# Shaping a minibinder for a Leucobacter soli protein

How can a small protein grip a mostly helical surface where greasy side chains sit among charged ones? It must cover the nonpolar parts without leaving charges or hydrogen-bonding groups stranded away from water. The target here is a carboxymuconolactone decarboxylase-like domain-containing protein from Leucobacter soli, possibly just one domain of it, and the binder has 63 residues.

Target sequence: MNAGAERPGGAGRGADGRPVETGLGVDPRPAESGLSDAERYERGMTVRREVLSDAHVDRAIAGTSGFTADFQDYITRNAWGDIWSRPGLSRRERSVAVLTAMLALGHHGEFKMHVAAARRNGLTVDEIKEVILQAGLYCGVPVANEGFRLASEVLEGLGEL

Starting binder: PLPEDLEGLSREELKEVYADYYIDFNYYDEDDEDGGLNFGDYDLDDEEDRQEFIRRFRRLASR

This is the structural model for those sequences.
């Protein structure tokens, strides 16, 4: 018995309250139980297009080379087909988390991309403002200053400021 | 796919169509000779600006 997943939640119940088997025939709520790698890839591609747009994904596929293909497959299956597809947070809530993380870590290009994606995921301009304010509280005024500068560039470019 | 009648769209309709291309135009292809395309950089009440925006939109979307 090697994973902590078998202890939490008590005997007989899974993460969603259904009876838990120790993997012996009752399907608990693991997000990826029963999906093949191909099925996870297809789900990931669907989610990726919904979050980032068809135009972006078509360009990314066209630009994939033999050198980058394995990493792109990994991201499609594990980011989009797994984490972004889990039911425990909505896409809106996942956008809030990724905006905060990209800004706090200084991944400014990814932050800008995810500002545009957040609009697609239903965050309003005012909600994006709130995310940057919240991040500034815990990460510092300079982080918030960059966040507002970068988000303003994206939102102005979208014609939404 | 890009609608063929961009010239007939209202400003708001054109903005909605453009929004689906923002990430493609402005993020992963920074070495494009035309650069990106920002909707907010154009005054779409000025016919010359509107025609230039639509021309560049079609060019970038077709690449």
């Amino acid at each position: 018995m090697n994973a902590g997943a078998e202890r939490p939640g008590g005997a007989g119940r899974g993460a969603d309250g259904r009876p838990v088997e120790t993997g012996l025939g009752v399907d608990p709520r693991p997000a990826e139980s029963g999906l093949s790698d191909a099925e996870r890839y297809e789900r990931g591609m669907t989610v990726r297009r919904e979050v980032l747009s068809d135009a972006h994904v078509d360009r990314a596929i066209a630009g994939t080379s033999g050198f980058t293909a394995d990493f792109q497959d990994y991201i499609t299956r594990n980011a989009w087909g797994d984490i972004w597809s889990r039911p425990g947070l909505s896409r809106r809530e996942r956008s809030v988390a990724v905006l905060t993380a990209m800004l706090a870590l200084g991944h400014h290009g990814e932050f800008k991309m995810h500002v545009a994606a957040a609009r697609r995921n239903g965050l309003t301009v005012d909600e994006i403002k709130e995310v940057i304010l919240q991040a500034g509280l815990y990460c510092g005024v300079p982080v918030a200053n960059e966040g507002f500068r970068l988000a303003s560039e994206v939102l102005e470019g979208l014609g939404e400021l | 796919p890009l609608p063929e009648d961009l010239e007939g769209l209202s400003r708001e309709e054109l903005k909605e169509v453009y929004a689906d291309y923002y990430i493609d135009f402005n993020y992963y292809d920074e070495d494009d000779e035309d650069g990106g395309l920002n909707f907010g950089d154009y005054d779409l009440d000025d016919e010359e600006d509107r025609q230039e925006f639509i021309r560049r939109f079609r060019r970038l979307a077709s690449r």

All structures and effects are computed rather than measured, by comparing how a structure prediction model rates each interface. Every round makes substitutions in the running best binder, initially the starting design, and is judged against it.

## Round 1: F39A and R63K

Problem: What follows when binder loop residues Phe39 and Arg63 become alanine and lysine?

Solution: The variant is a far poorer predicted binder, with no reliable pose. Phe39 originally packs against target Leu158 and shares a backbone hydrogen bond with target Gly157. Losing the ring may loosen this loop, though R63K, which keeps a positive charge near target Arg59, could contribute.

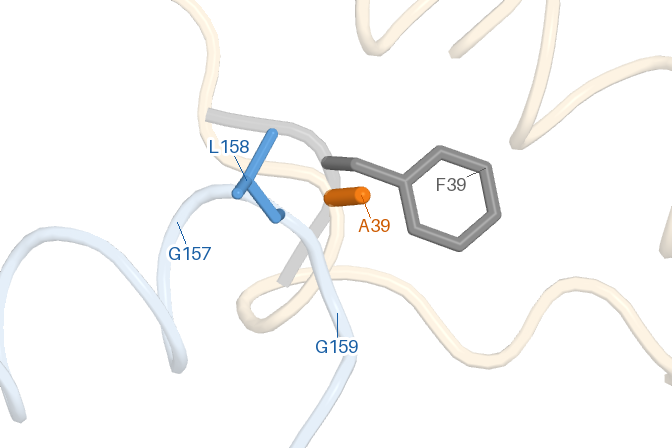
F39A beside target Gly157, Leu158 and Gly159, with the old side chain gray, the new one orange and target residues blue. Throughout, dashed lines are the polar contacts of just the one model drawn; the text counts only contacts that most of the models share.

## Round 2: I23M and R63H

Problem: How does the binder fare with methionine at 23, in its first helix, and histidine at 63?

Solution: It scores far below the running best and cannot be placed confidently. Ile23 rests on a largely nonpolar target patch of Leu52, His56, Met113, Ala116 and Ala117. Flexible methionine may fit less snugly, but its effect is inseparable from that of R63H.

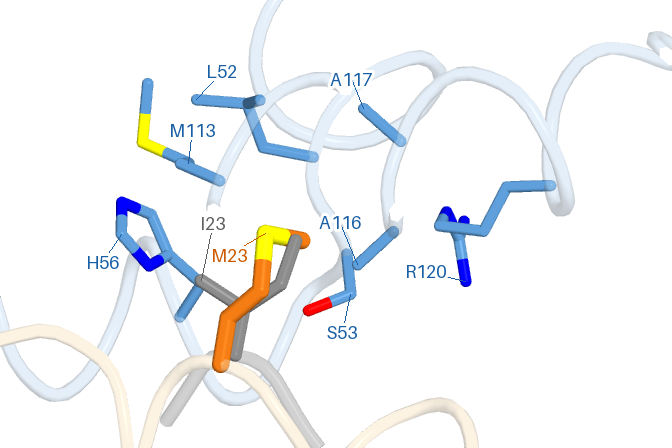
I23M with target Leu52, His56, Met113 and Ala116.

## Round 3: Y27N and Y28H

Problem: What if neighbouring binder loop tyrosines become asparagine and histidine?

Solution: The pair is predicted to be neutral and is not kept. Asn27 retains the contact with target Met113 but loses Gly109, while His28 leaves target His56. New hydrogen bonds, from binder Tyr18 to the target's Gly157 backbone and from the binder's tail backbone to target Arg59, may compensate.

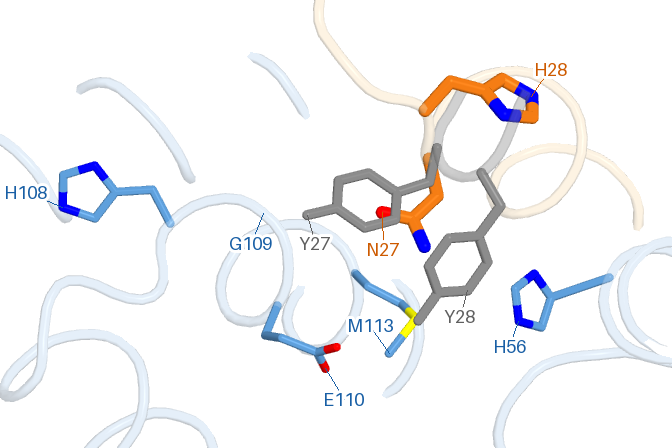
Y27N and Y28H near target His56, Gly109 and Met113.

## Round 4: Y18D and Y21Q

Problem: What do aspartate and glutamine do in place of tyrosines on the binder's first helix?

Solution: They are predicted to be strongly deleterious, leaving the pose uncertain. In the running best, Tyr18 leans on target Leu158 and Tyr21 on target Ala55. Smaller polar groups probably cover these nonpolar residues poorly, though either substitution could dominate.

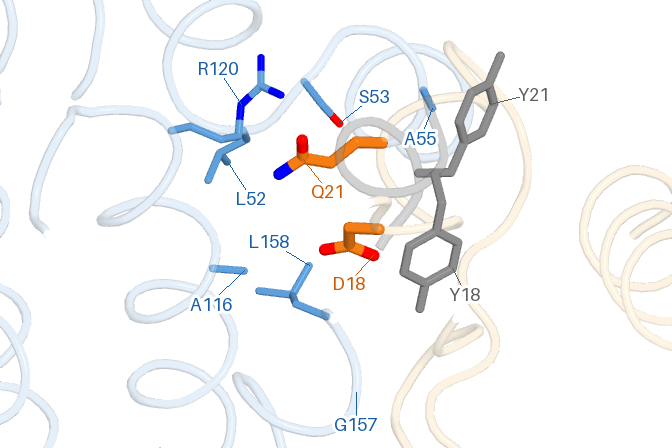
Y18D and Y21Q, laid onto the earlier pose, near target Ala55 and Leu158.

## Round 5: S62R

Problem: Does arginine at the end of the binder's second helix matter?

Solution: The variant scores about level, so Ser62 stays. Neither side chain makes steady contact with the target, and a new contact between binder Tyr28 and target Arg59 brings no clear gain.

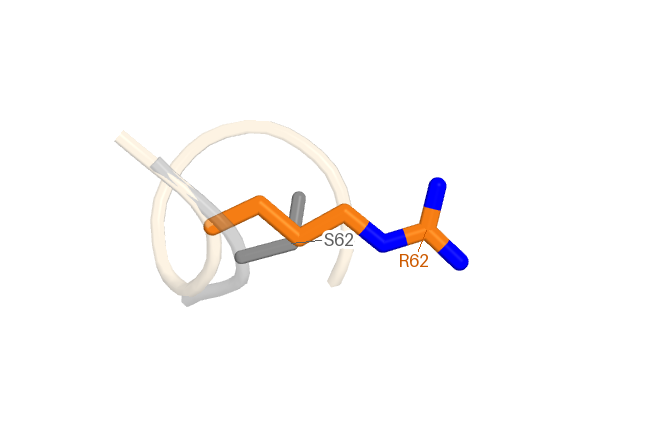
S62R, with no target residue close enough to draw.

## Round 6: I23F

Problem: What happens with an aromatic ring at binder position 23?

Solution: The result is a poorer predicted binder. Phe23 keeps target His56 and Met113 but loses Leu52, Ala116 and Ala117, and binder Tyr22, Asp24 and Tyr27 also lose some packing. The ring may be too bulky to let the helix settle.

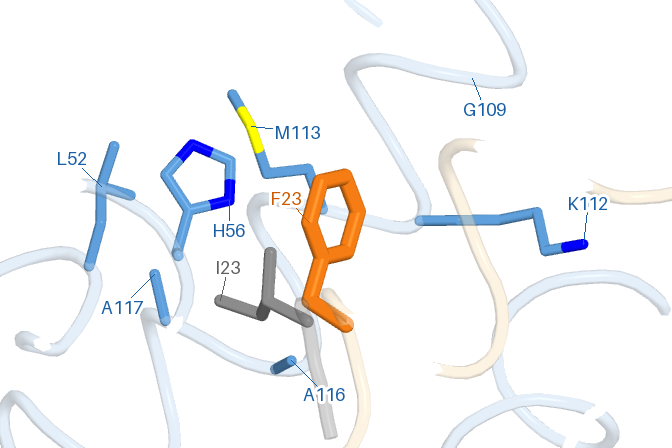
I23F among target Leu52, His56, Met113, Ala116 and Ala117.

## Round 7: Y22R

Problem: How does arginine compare with tyrosine at position 22 of the binder's first helix?

Solution: It scores far below, and no dependable pose emerges. Tyr22 lies against target Ala116, Val154, Gly157 and Leu158. This lone substitution suggests that the nonpolar surface suits a broad ring better than a flexible, charged chain.

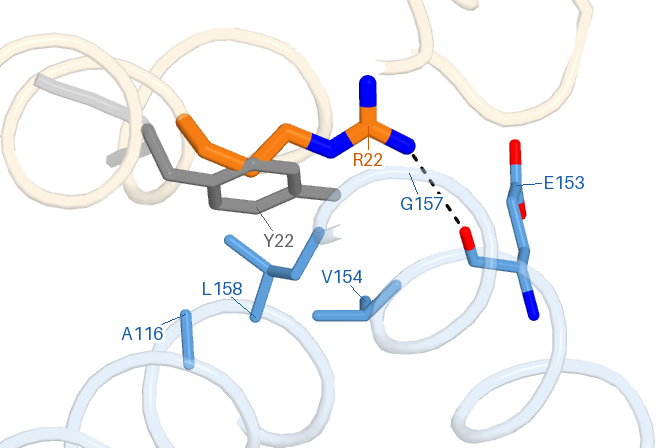
Y22R with target Ala116, Val154, Gly157 and Leu158.

## Round 8: K15G and Y21Q

Problem: What comes of putting glycine and glutamine into the binder's first helix?

Solution: Predicted binding is much poorer, and the placement is unreliable. Lys15 normally hydrogen-bonds to the target's Gly159 backbone and touches target Glu160. Glycine removes that side chain and tends to destabilize helices. However, Y21Q, which removes the ring from target Ala55, also appears in round 4 and could explain both results.

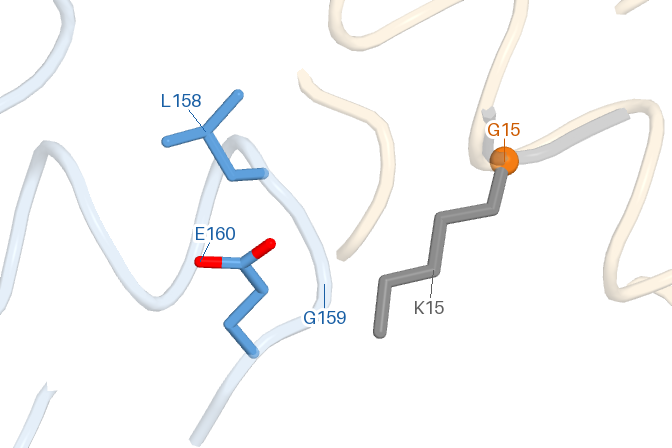
K15G, laid onto the earlier pose, beside target Leu158, Gly159 and Glu160.

## Round 9: Y18F and I23L

Problem: What is the effect of removing the hydroxyl from binder Tyr18 and exchanging Ile23 for its isomer?

Solution: This is a better predicted binder and becomes the running best. Phe18 only grazes target Gly157 and Leu158, while Leu23 packs against target His56, Met113 and Ala116. Binder Lys15 gains a salt bridge with target Glu160, and binder Tyr28 reaches target Arg59 and Ala60, although binder Tyr22 and Gly40 lose contacts. Leucine's preference for helices may help, but neither substitution is tested alone.

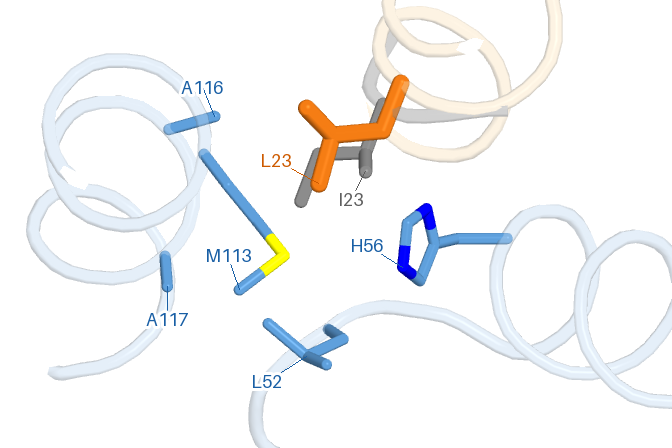
I23L with target Leu52, His56, Met113 and Ala116.

## Round 10: D24A and S62A

Problem: How does the design respond to an alanine in each binder helix?

Solution: The pair is predicted to be beneficial and is carried forward. Ala24 gives up the aspartate's salt bridge with target Arg59, but hydrogen-bonds to that residue through its backbone and still touches target Ala55. Binder Phe25 and the Leu60 backbone also engage that arginine as Tyr28 leaves it. Position 62 stays out of contact. Alanine may stabilize either helix, so the credit cannot be divided.

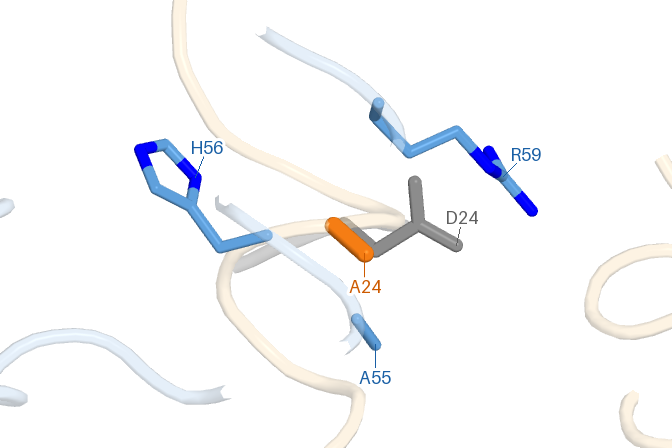
D24A beside target Ala55, His56 and Arg59.

## Round 11: L23Q

Problem: What does a polar amide do at binder position 23?

Solution: The variant scores below the running best. Gln23 still touches target His56, Met113 and Ala116 but loses Leu52, and binder Ala24 loses its hydrogen bond to target Arg59. Burying an amide on this greasy patch probably costs more than it returns.

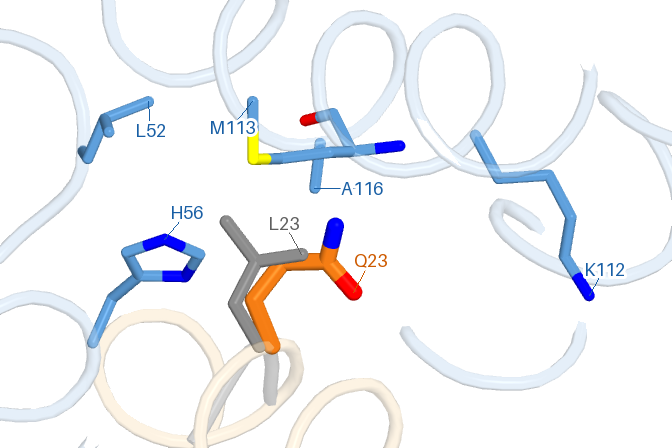
L23Q among target Leu52, His56, Met113 and Ala116.

## Round 12: E4D and D34E

Problem: Does the length of these acidic binder loop residues matter?

Solution: The predicted effect is neutral, and neither substitution is retained. Both preserve charge at positions with no steady target contact before or after.

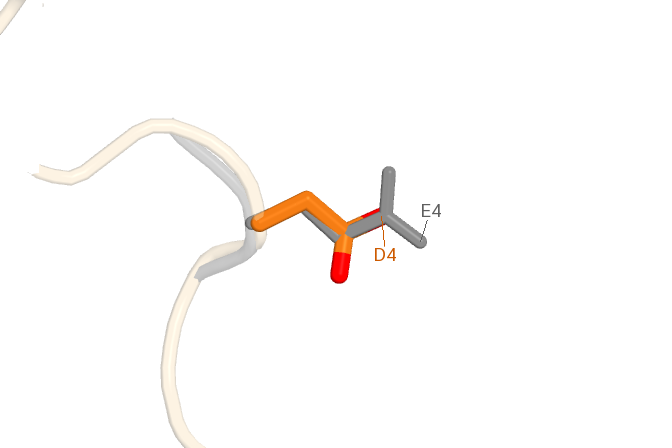
E4D, with no target residue within drawing range.

## Round 13: Y22S and R63F

Problem: What if binder position 22 takes serine and position 63 phenylalanine?

Solution: A far poorer predicted binder results, without a trustworthy pose. Serine is too short to replace Tyr22 across target Val154, Gly157 and Leu158. Arg63 only brushes target Arg59, so the missing tyrosine is the likelier cause, though unproven.

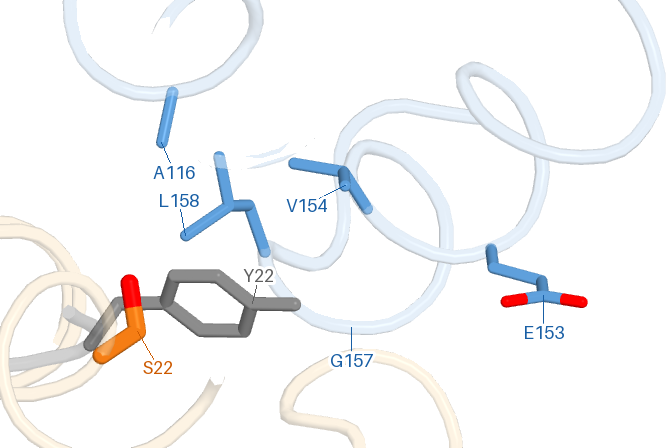
Y22S near target Val154, Gly157 and Leu158.

## Round 14: Y27V and L60W

Problem: How do valine in the binder's loop and tryptophan in its second helix fare?

Solution: Together they score far below the running best. Val27 keeps target Met113 but trades His56 for Lys112, and Trp60 loses the backbone hydrogen bond to target Arg59. Since round 3 tolerates losing Tyr27, the bulky tryptophan may matter, but the contacts do not settle it.

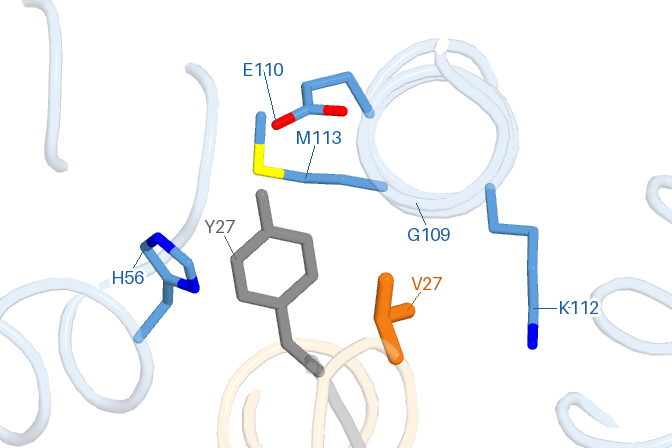
Y27V beside target His56, Lys112 and Met113.

## Round 15: L23R

Problem: What does a positive charge do at binder position 23?

Solution: It is predicted to be strongly deleterious. Arg23 keeps leucine's packing partners and adds hydrogen bonds to the target backbone at Leu52 and Ala116, while binder Ala24 loses its bond to target Arg59. The new charge sits on a nonpolar patch close to target Arg120, so burial and repulsion probably outweigh the added bonds.

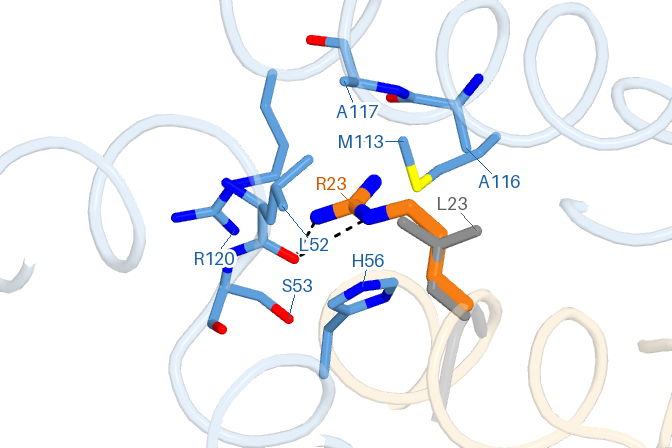
L23R with target Leu52, Met113, Ala116 and Arg120.

## Round 16: Y22L and R63W

Problem: What follows from leucine at binder position 22 and tryptophan at 63?

Solution: The design scores far below the running best, and its position on the target is unresolved. Leucine is nonpolar but lacks the flat face that Tyr22 offers target Val154, Gly157 and Leu158. Greasiness alone may be insufficient, although R63W, at the interface's fringe, clouds the comparison.

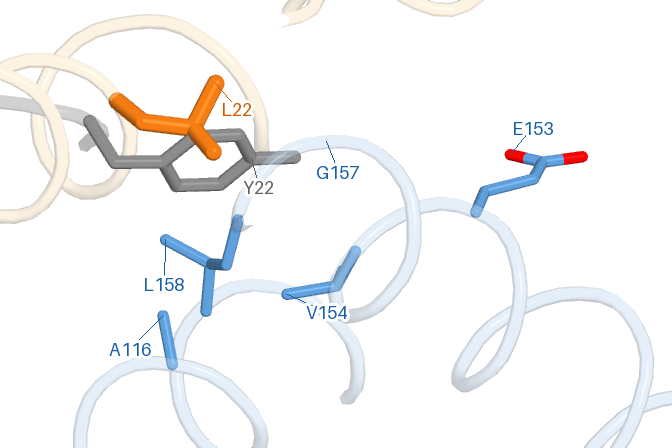
Y22L near target Val154, Gly157 and Leu158.

## Round 17: D34E

Problem: What does this binder loop substitution do alone?

Solution: Predicted binding is essentially unchanged, so Asp34 remains. Position 34 stays clear of the target, and added packing of binder Tyr22 on target Ala116 and binder Ala24 on target Arg59 makes no evident difference.

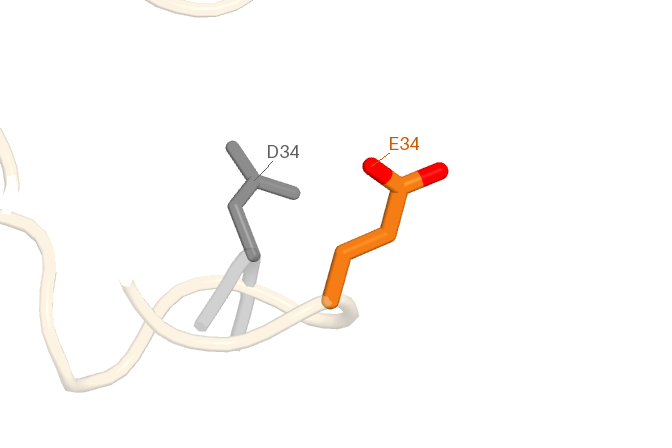
D34E, with the old binder laid onto the new pose and no target residue close enough to draw.

## Round 18: D20T and F39W

Problem: What happens with threonine in the binder's first helix and a larger ring at loop position 39?

Solution: The variant is a much poorer predicted binder. Thr20 keeps the backbone hydrogen bond to target Ser53 but loses the salt bridge with target Arg120. Trp39 preserves the contacts with target Gly157, Leu158 and Gly159. The lost charge pair is the likelier explanation, though tryptophan's bulk cannot be excluded.

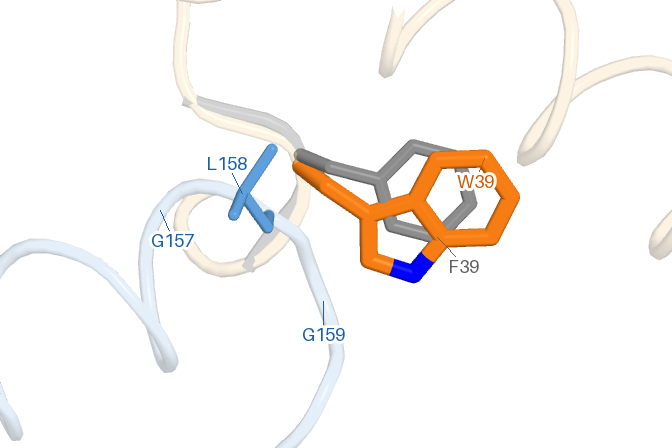
F39W beside target Gly157, Leu158 and Gly159.

## Round 19: G36R

Problem: What is the effect of replacing a binder loop glycine with arginine?

Solution: It scores above the running best and is adopted. Neither residue steadily touches the target. Binder Tyr28 returns to target Arg59 while Phe25 and Leu60 release it, which does not readily explain the gain. Arginine might stiffen this acidic loop or offset its charge.

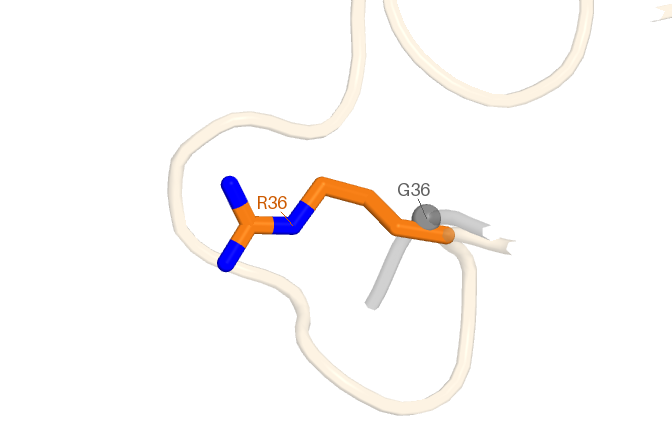
G36R, with no target residue near enough to show.

## What does this target want from a binder?

The overall best design carries Y18F, I23L, D24A, S62A and G36R. It is a far better predicted binder than the start, with a confidently modelled interface.

Final binder: PLPEDLEGLSREELKEVFADYYLAFNYYDEDDEDGRLNFGDYDLDDEEDRQEFIRRFRRLAAR

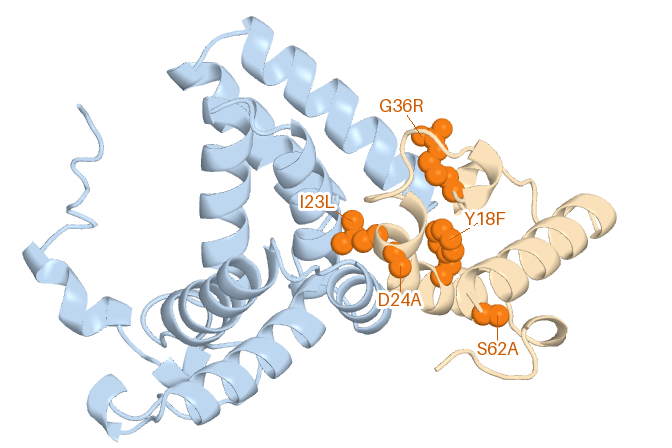
The final complex, with the target pale blue, the binder pale orange and side chains that differ from the start as orange spheres.

The predictions favor an interface centred on the binder's first helix. Position 22 does best with tyrosine against target Val154, Gly157 and Leu158. Position 23 suits a branched aliphatic side chain, leucine in the final design, against target His56, Met113 and Ala116.

Around this centre, binder Asp20 pairs with target Arg120, Lys15 with target Glu160 and Asp29 with target Arg59. Binder Tyr21 covers target Ala55, and Phe39 rests on target Leu158. These seem worth keeping, although none is tested alone. Position 24 needs no acid and accommodates alanine, while binder positions 4, 34 and 62 tolerate the substitutions tried.

The predictions argue against arginine at 22 and against aromatic, polar or positively charged side chains at 23. More tentatively, they discourage smaller residues at 21, 22 and 39, and losing the negative charge at 20.